The target is a DUF2383 domain-containing protein from Pseudomonadota.

Target sequence: MADADDILNARRTELETIDQAIMGEVIGVAQAIGDLRKALDALDGHLDEREFESAAALGYQDIASAFIFLQRTLGGLQSAEHNRHEFISSIAEQLQCAHEDAEPLVTARLQCLEPKQALNGEELAASKARLQQRLDEMIG

Starting minibinder: SIYILLEVIDVYKQIALFLYKAAEKLNKNKSGITEEDIKEIFKEGREAIKKAIDEGDDEKALEILKEIGDYLQDLFDKFFLNN

Backbone model:
Amino acid sequence: MADADDILNARRTELETIDQAIMGEVIGVAQAIGDLRKALDALDGHLDEREFESAAALGYQDIASAFIFLQRTLGGLQSAEHNRHEFISSIAEQLQCAHEDAEPLVTARLQCLEPKQALNGEELAASKARLQQRLDEMIG
Amino acid sequence: SIYILLEVIDVYKQIALFLYKAAEKLNKNKSGITEEDIKEIFKEGREAIKKAIDEGDDEKALEILKEIGDYLQDLFDKFFLNN
Repeated sequence: MADADDILNARRTELETIDQAIMGEVIGVAQAIGDLRKALDALDGHLDEREFESAAALGYQDIASAFIFLQRTLGGLQSAEHNRHEFISSIAEQLQCAHEDAEPLVTARLQCLEPKQALNGEELAASKARLQQRLDEMIG
Repeated sequence: SIYILLEVIDVYKQIALFLYKAAEKLNKNKSGITEEDIKEIFKEGREAIKKAIDEGDDEKALEILKEIGDYLQDLFDKFFLNN
């Protein structure tokens, strides 16, 4: 019987793909935030000027474009997180455990969410123990 | 890190407060919405997103953020498109 580590190692390429997608989307979100803050700071500096209304028309377009780009990037992150959720469910099916029991095992292997060693080590050990108990109950 | 979503709502708050200041300066805030109303919505939204992330419910955090983004779009429409 393959243990959880064997199953996750056999599906390492899927893990790496999910990891890279989430990391890429987080980087994109950070870039979009930076662009949007720059646009806001530029226009905010002109609020007290008598020509604000004419400058604001162009500034609003820049803010709106950056806002739309940020929203699109967040949609990409949502899709990547959904793919992670589906992968965890597939792992839980292979292990015959609840989604919640498989999640820490998968999360510990994702670099985009780099778990803190102490917290994830204890959580991983607890998750493995619950999983082994549930397998024993099912196989009997 | 999914905690980047807290920076997103912080920048959404910056946009909302900018829109409020611009609407006041241009005498276009006919909605009755106050600066305190805006601050409270973003405070509550930020707390809800952080709670969702702390509980591992990343999809819920993203859903809440979408709702805040929709509110921000409505605020712009109320201040500037419906004069």

All structures and binding outcomes described here are computed, and none has been measured.

## Candidate 1: V8I and F18Y

By the model's reckoning, the V8I/F18Y variant is a far weaker binder than the starting design, which remains the current lead. No reliable complex emerges. Originally, V8 sits against target I33, L70 and L74, and F18 against L40, L43, L47, F52 and Y60. An extra carbon or a buried hydroxyl may fit these hydrophobic sites poorly, but the two effects cannot be separated.

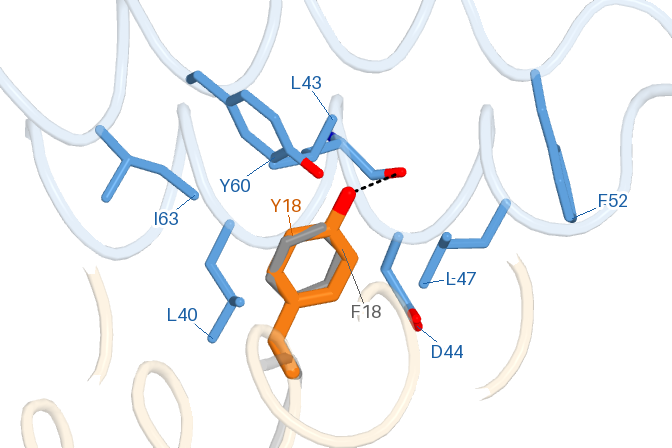
F18Y near target L40, L43, L47, F52 and Y60, with the old side chain gray, the new one orange and target residues blue. Here and below, any dashes link polar atoms that lie close in one sampled model; the text goes by what most predictions agree on, which may be fewer bonds.

## Candidate 2: K21E and K25E

Under K21E and K25E, the predicted interface becomes much weaker, and the binder's placement is uncertain. Both lysines lie against target L47, and K21 forms a salt bridge with target D44. Glutamates would plausibly turn that attraction into repulsion.

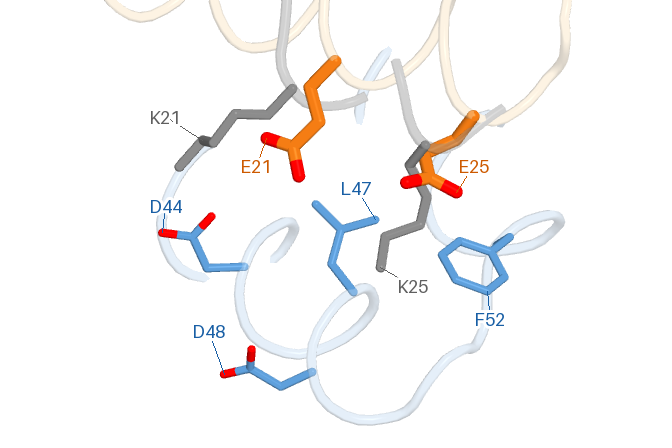
K21E and K25E beside target D44, L47 and D48.

## Candidate 3: V8L and V11F

Predicted affinity following V8L and V11F turns out far lower, with no dependable binding geometry. The two valines of helix 1 flank target I33, with V11 also meeting L36 and R37. Larger side chains may hold the helix away from this surface.

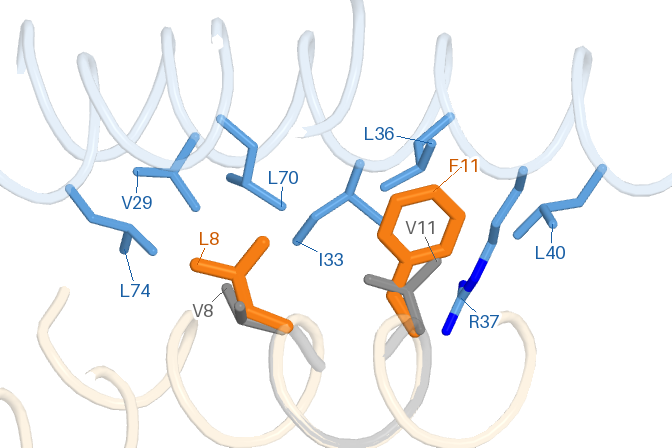
V8L and V11F, overlaid on the earlier pose, near target I33, L36, R37, L70 and L74.

## Candidate 4: L19M and L26F

Benchmarked against the current lead, the L19M/L26F variant ranks lower for predicted binding. L19 grazes target Y60, whereas methionine makes no lasting contact. F26 retains target F52 but loses E53, and binder F80 leaves target Y60. The thinner packing may explain the decline.

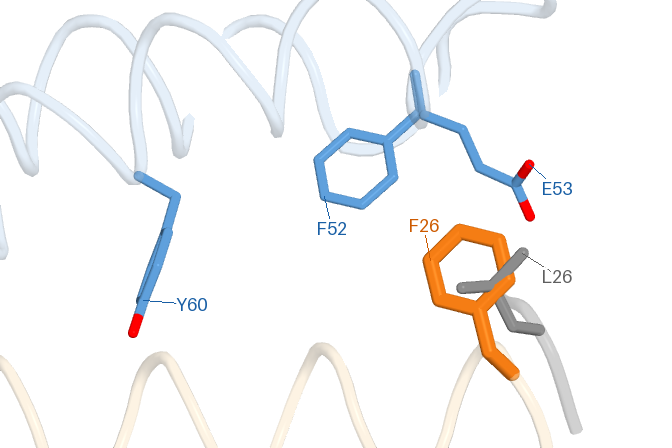
L26F near target F52, E53 and Y60.

## Candidate 5: I2D and A22I

For I2D with A22I, the computed result is a large loss in binding, and the complex is poorly defined. I2 normally rests on target L77 and E81, and A22 on target F52. Aspartate would bring negative charge near E81, while isoleucine could crowd F52; either might be responsible.

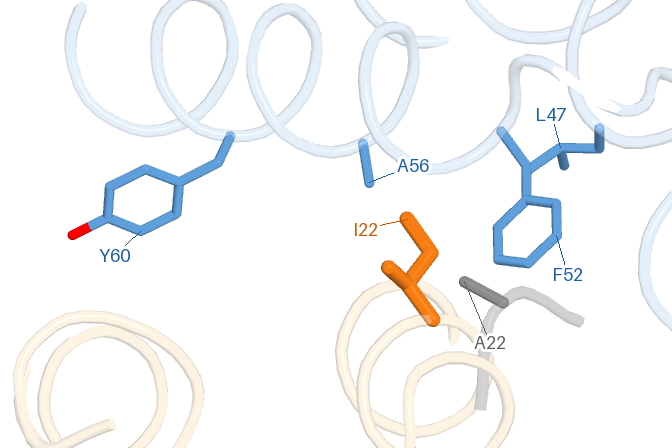
A22I near target L47, F52, A56 and Y60.

## Candidate 6: Q73K

Built from the current lead, the Q73K variant is predicted to be neither appreciably stronger nor weaker, and is not retained. On helix 3, glutamine only brushes target F67, while lysine lies against the ring. This added contact appears to be worth little.

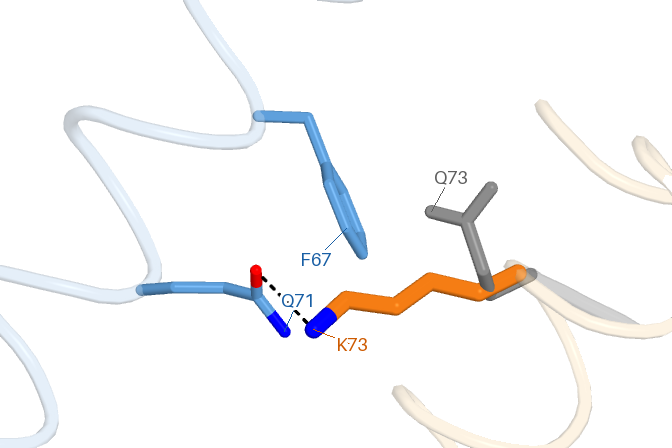
Q73K beside target F67 and Q71.

## Candidate 7: I15F

The model judges the I15F variant a stronger binder, and it becomes the current lead. Isoleucine contacts target L36 and L40; phenylalanine gives up L36 but reaches I63 and F67. The ring probably fills the hydrophobic space between the target helices more completely. Binder Q14 also gains contact with target L40 and a hydrogen bond to D41.

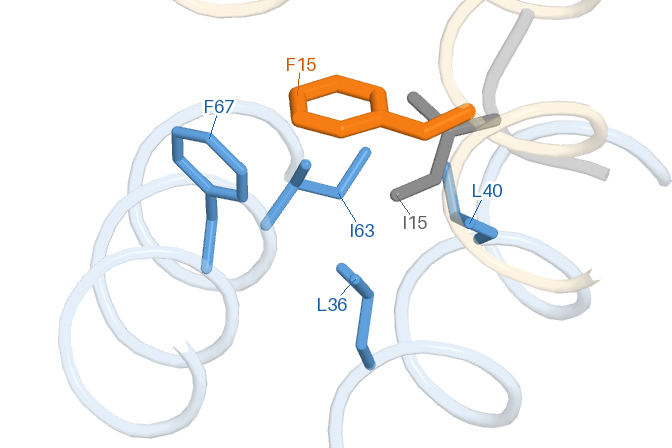
I15F among target L36, L40, I63 and F67.

## Candidate 8: Y12E and E59Q

With Y12E and E59Q, the modelled interface weakens sharply, and no trustworthy arrangement is found. Y12 covers target F67 and L70, whereas E59 only skims E81, H82 and H85. A charge on the hydrophobic patch is the likelier cause, though neither replacement is tested alone.

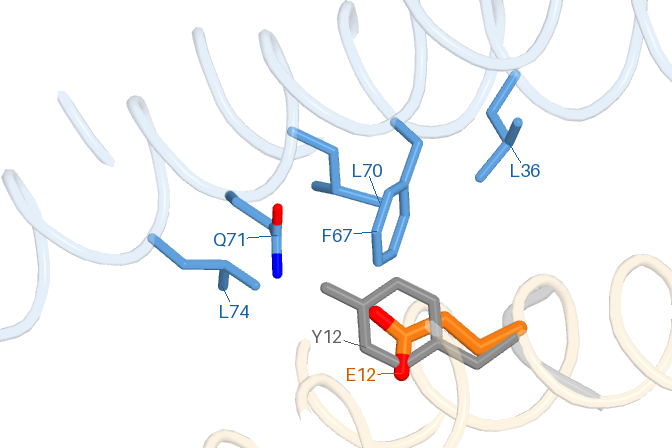
Y12E, overlaid on the earlier pose, near target F67, L70 and Q71.

## Candidate 9: L62F and Q73Y

Predicted affinity after L62F and Q73Y is higher, and both join I15F in the current lead. Position 62 keeps target L77 and Q78 and exchanges E81 for L74, a more hydrophobic setting that should suit phenylalanine. Y73 adds target A64 to its F67 contact. The binder shifts, forming hydrogen bonds from D58 to target H85 and from E59 to target Q78, while its I2, L65 and L72 lose contacts. This comparison alone cannot apportion the gain.

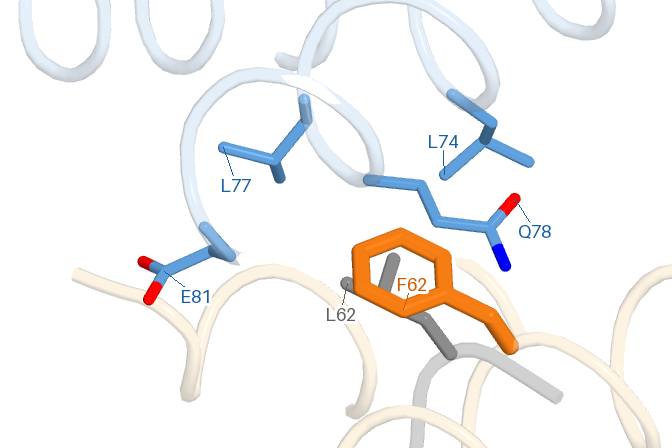
L62F beside target L74, L77, Q78 and E81.

## Candidate 10: L26F and G69A

Against the current lead, the L26F/G69A variant ranks about equally for predicted binding and is set aside. Alanine meets target F67 more fully than glycine does, but F26 again loses target E53, and binder A22 parts from target F52. Small gains and losses may cancel.

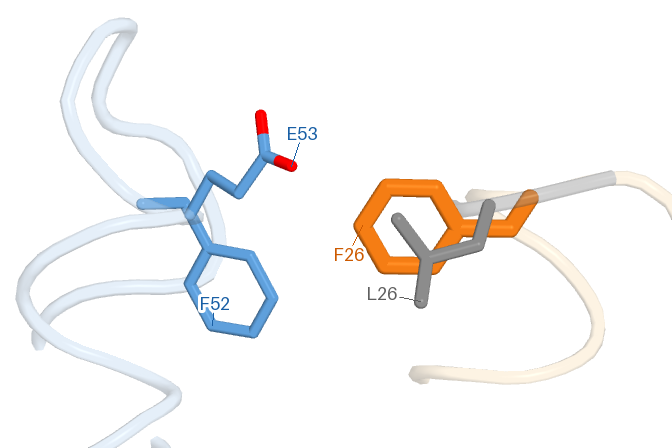
L26F beside target F52 and E53.

## Candidate 11: I4V

For I4V, the calculation gives approximate parity with the current lead, which stays in place. The shorter side chain retains target V26 and V29 but no longer reaches I33. That contact seems dispensable, although new ones from binder Y20 and S31 to target M138 and E137, respectively, may compensate.

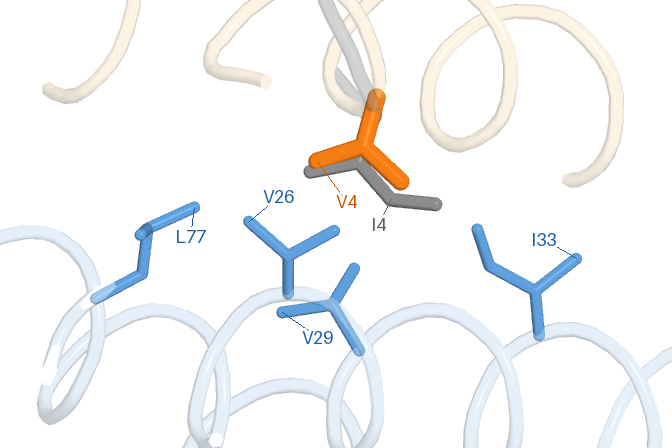
I4V near target V26, V29 and I33, with the old binder overlaid on the new pose.

## Candidate 12: E40K

The E40K variant is expected to bind about as well as the current lead and is not adopted. Neither side chain at this helix 2 position makes steady contact with the target, which probably explains why charge reversal is tolerated despite a shift in pose.

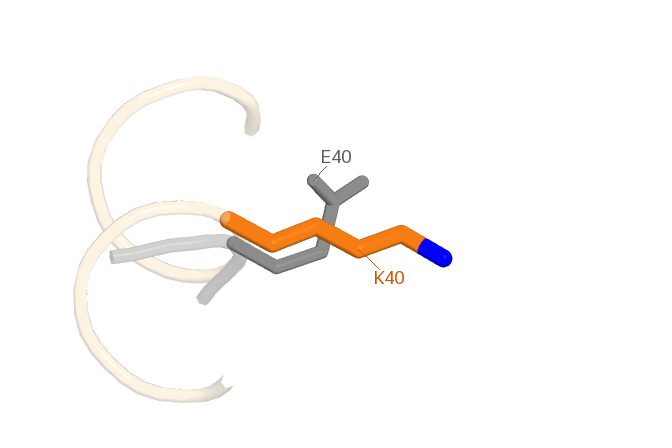
Binder E40K, with no target residue close enough to be drawn.

## Candidate 13: Y73Q

By the model's estimate, the Y73Q reversion binds as well as the current lead, which keeps its tyrosine. Position 73 loses target A64 and F67, while binder L72 returns to F67. Since this variant retains L62F, the gain in candidate 9 appears to come mainly from that replacement.

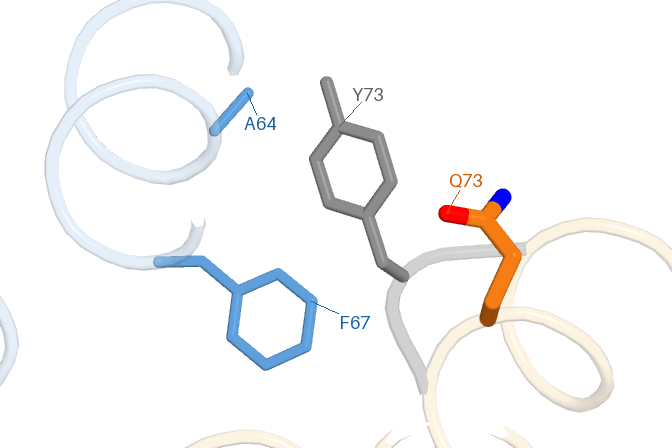
Y73Q beside target A64 and F67.

## Candidate 14: A22M and L26F

Under A22M and L26F, the predicted interface is about as strong as before, and neither is kept. Both new side chains touch target F52, with F26 again losing E53, so added bulk here seems to offer little. L26F has now appeared in two neutral pairs, which casts suspicion on L19M in candidate 4, although the lead has since changed.

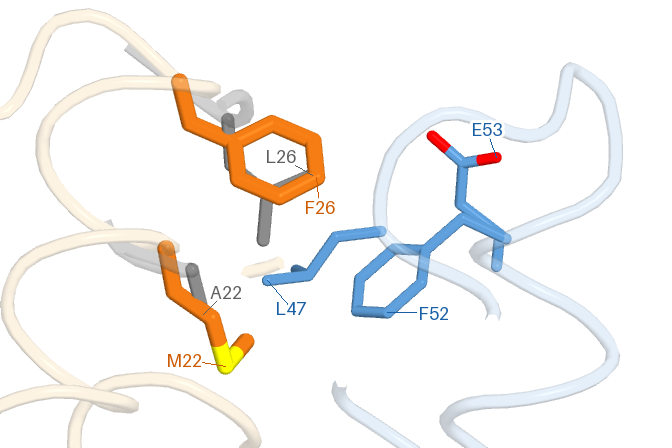
A22M and L26F near target L47, F52 and E53.

## Candidate 15: Y12H

Computed affinity following Y12H is essentially unchanged, so the current lead stands. Histidine keeps target F67 while losing L70. A smaller ring thus appears sufficient, perhaps because it still covers F67.

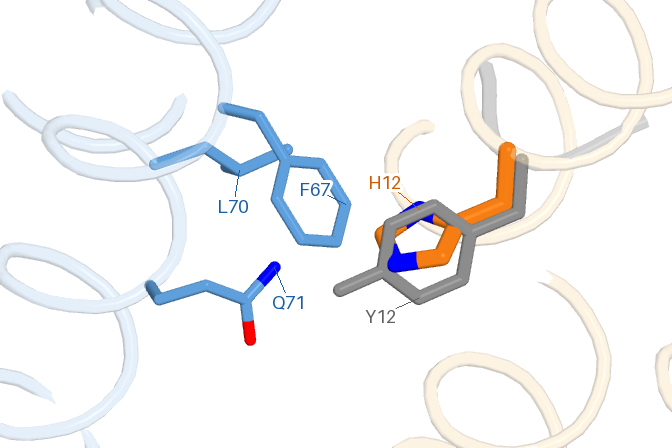
Y12H near target F67, L70 and Q71, with the old binder overlaid on the new pose.

## Candidate 16: V8K and F80I

Compared with the current lead, the V8K/F80I variant ranks far lower for predicted binding and has no credible docked structure. Lysine would bury a charge among target I33, L70 and L74, and isoleucine removes the ring that meets target F52 and A56. Every variant altering V8 fares badly, suggesting a tight site, though each carries a second replacement.

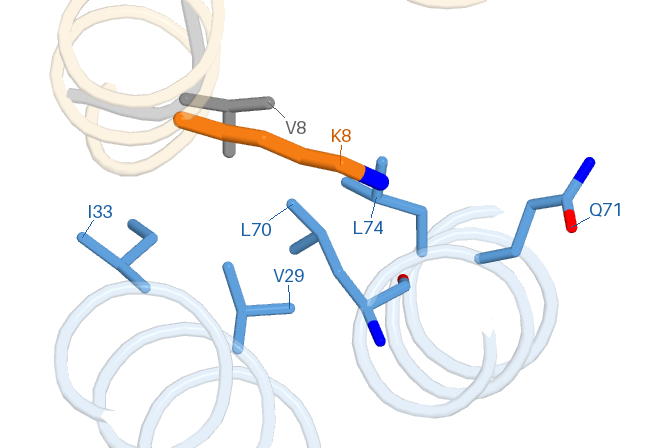
V8K, overlaid on the earlier pose, near target I33, L70 and L74.

## Candidate 17: F15M and F80R

For F15M with F80R, modelled binding is roughly level with the current lead, and neither is carried forward. Methionine loses target I63 but keeps L40 and F67, suggesting that hydrophobic reach matters more than aromaticity. As the pose shifts, position 80 moves from target F52 and A56 to Y60. Its tolerance of arginine further implicates V8K in candidate 16.

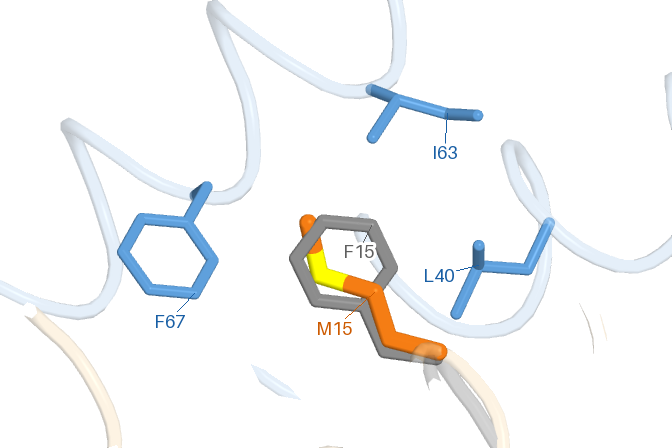
F15M near target L40, I63 and F67, with the old binder overlaid on the new pose.

## Candidate 18: Q14V

Derived from the current lead, the Q14V variant is predicted to be much the weaker binder and is discarded. Glutamine lies against target L40 and hydrogen-bonds to D41, a bond valine's side chain cannot make. The binder moves, placing V14 by target L131 and Q132 and binder D10 in a salt bridge with target K128. Q14 may therefore help hold helix 1 in position.

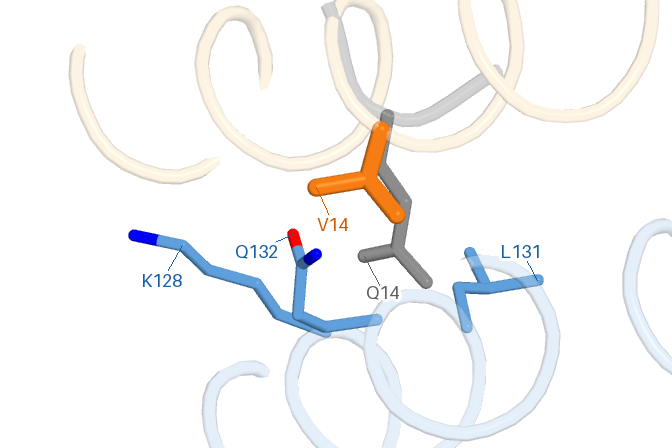
Q14V near target K128, L131 and Q132, with the old binder overlaid on the new pose.

## What the predictions favor

The best design is candidate 9, carrying I15F, L62F and Q73Y. It has a confidently modelled interface and is predicted to bind far better than the starting design.

Final sequence: SIYILLEVIDVYKQFALFLYKAAEKLNKNKSGITEEDIKEIFKEGREAIKKAIDEGDDEKAFEILKEIGDYLYDLFDKFFLNN

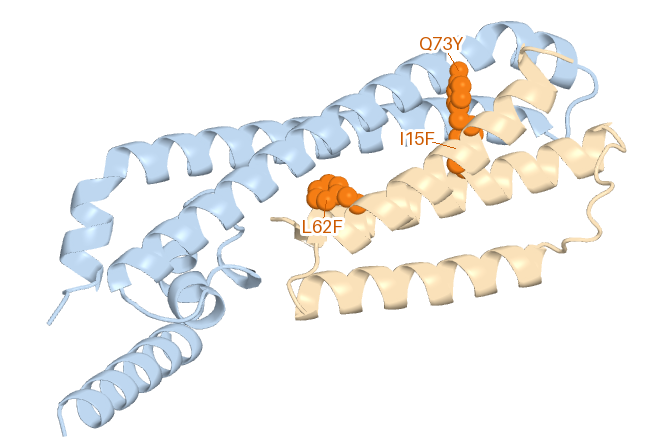
The final complex, with the target pale blue, the binder pale orange and side chains differing from the start as orange spheres.

The predictions favor a hydrophobic face on helix 1, sized to the target's surface. Small valines at binder positions 8 and 11 suit the region around target I33, while a ring at 12 and a long nonpolar side chain at 15 meet target F67. Binder F18 occupies the patch around target L43, L47 and F52. On helix 3, phenylalanine at 62 is favored against target L74 and L77. Alongside this packing, binder Q14 and K21 supply polar partners for target D41 and D44.

Binder positions 4, 40 and 73 tolerate the replacements tried, and 26 and 80 appear permissive in some combinations. The clearest change to avoid is exchanging Q14 for valine. Paired replacements also argue, less conclusively, against bulk at 8 and 11, charge at 8, a hydroxyl at 18, and acidic side chains at 2, 12, 21 and 25.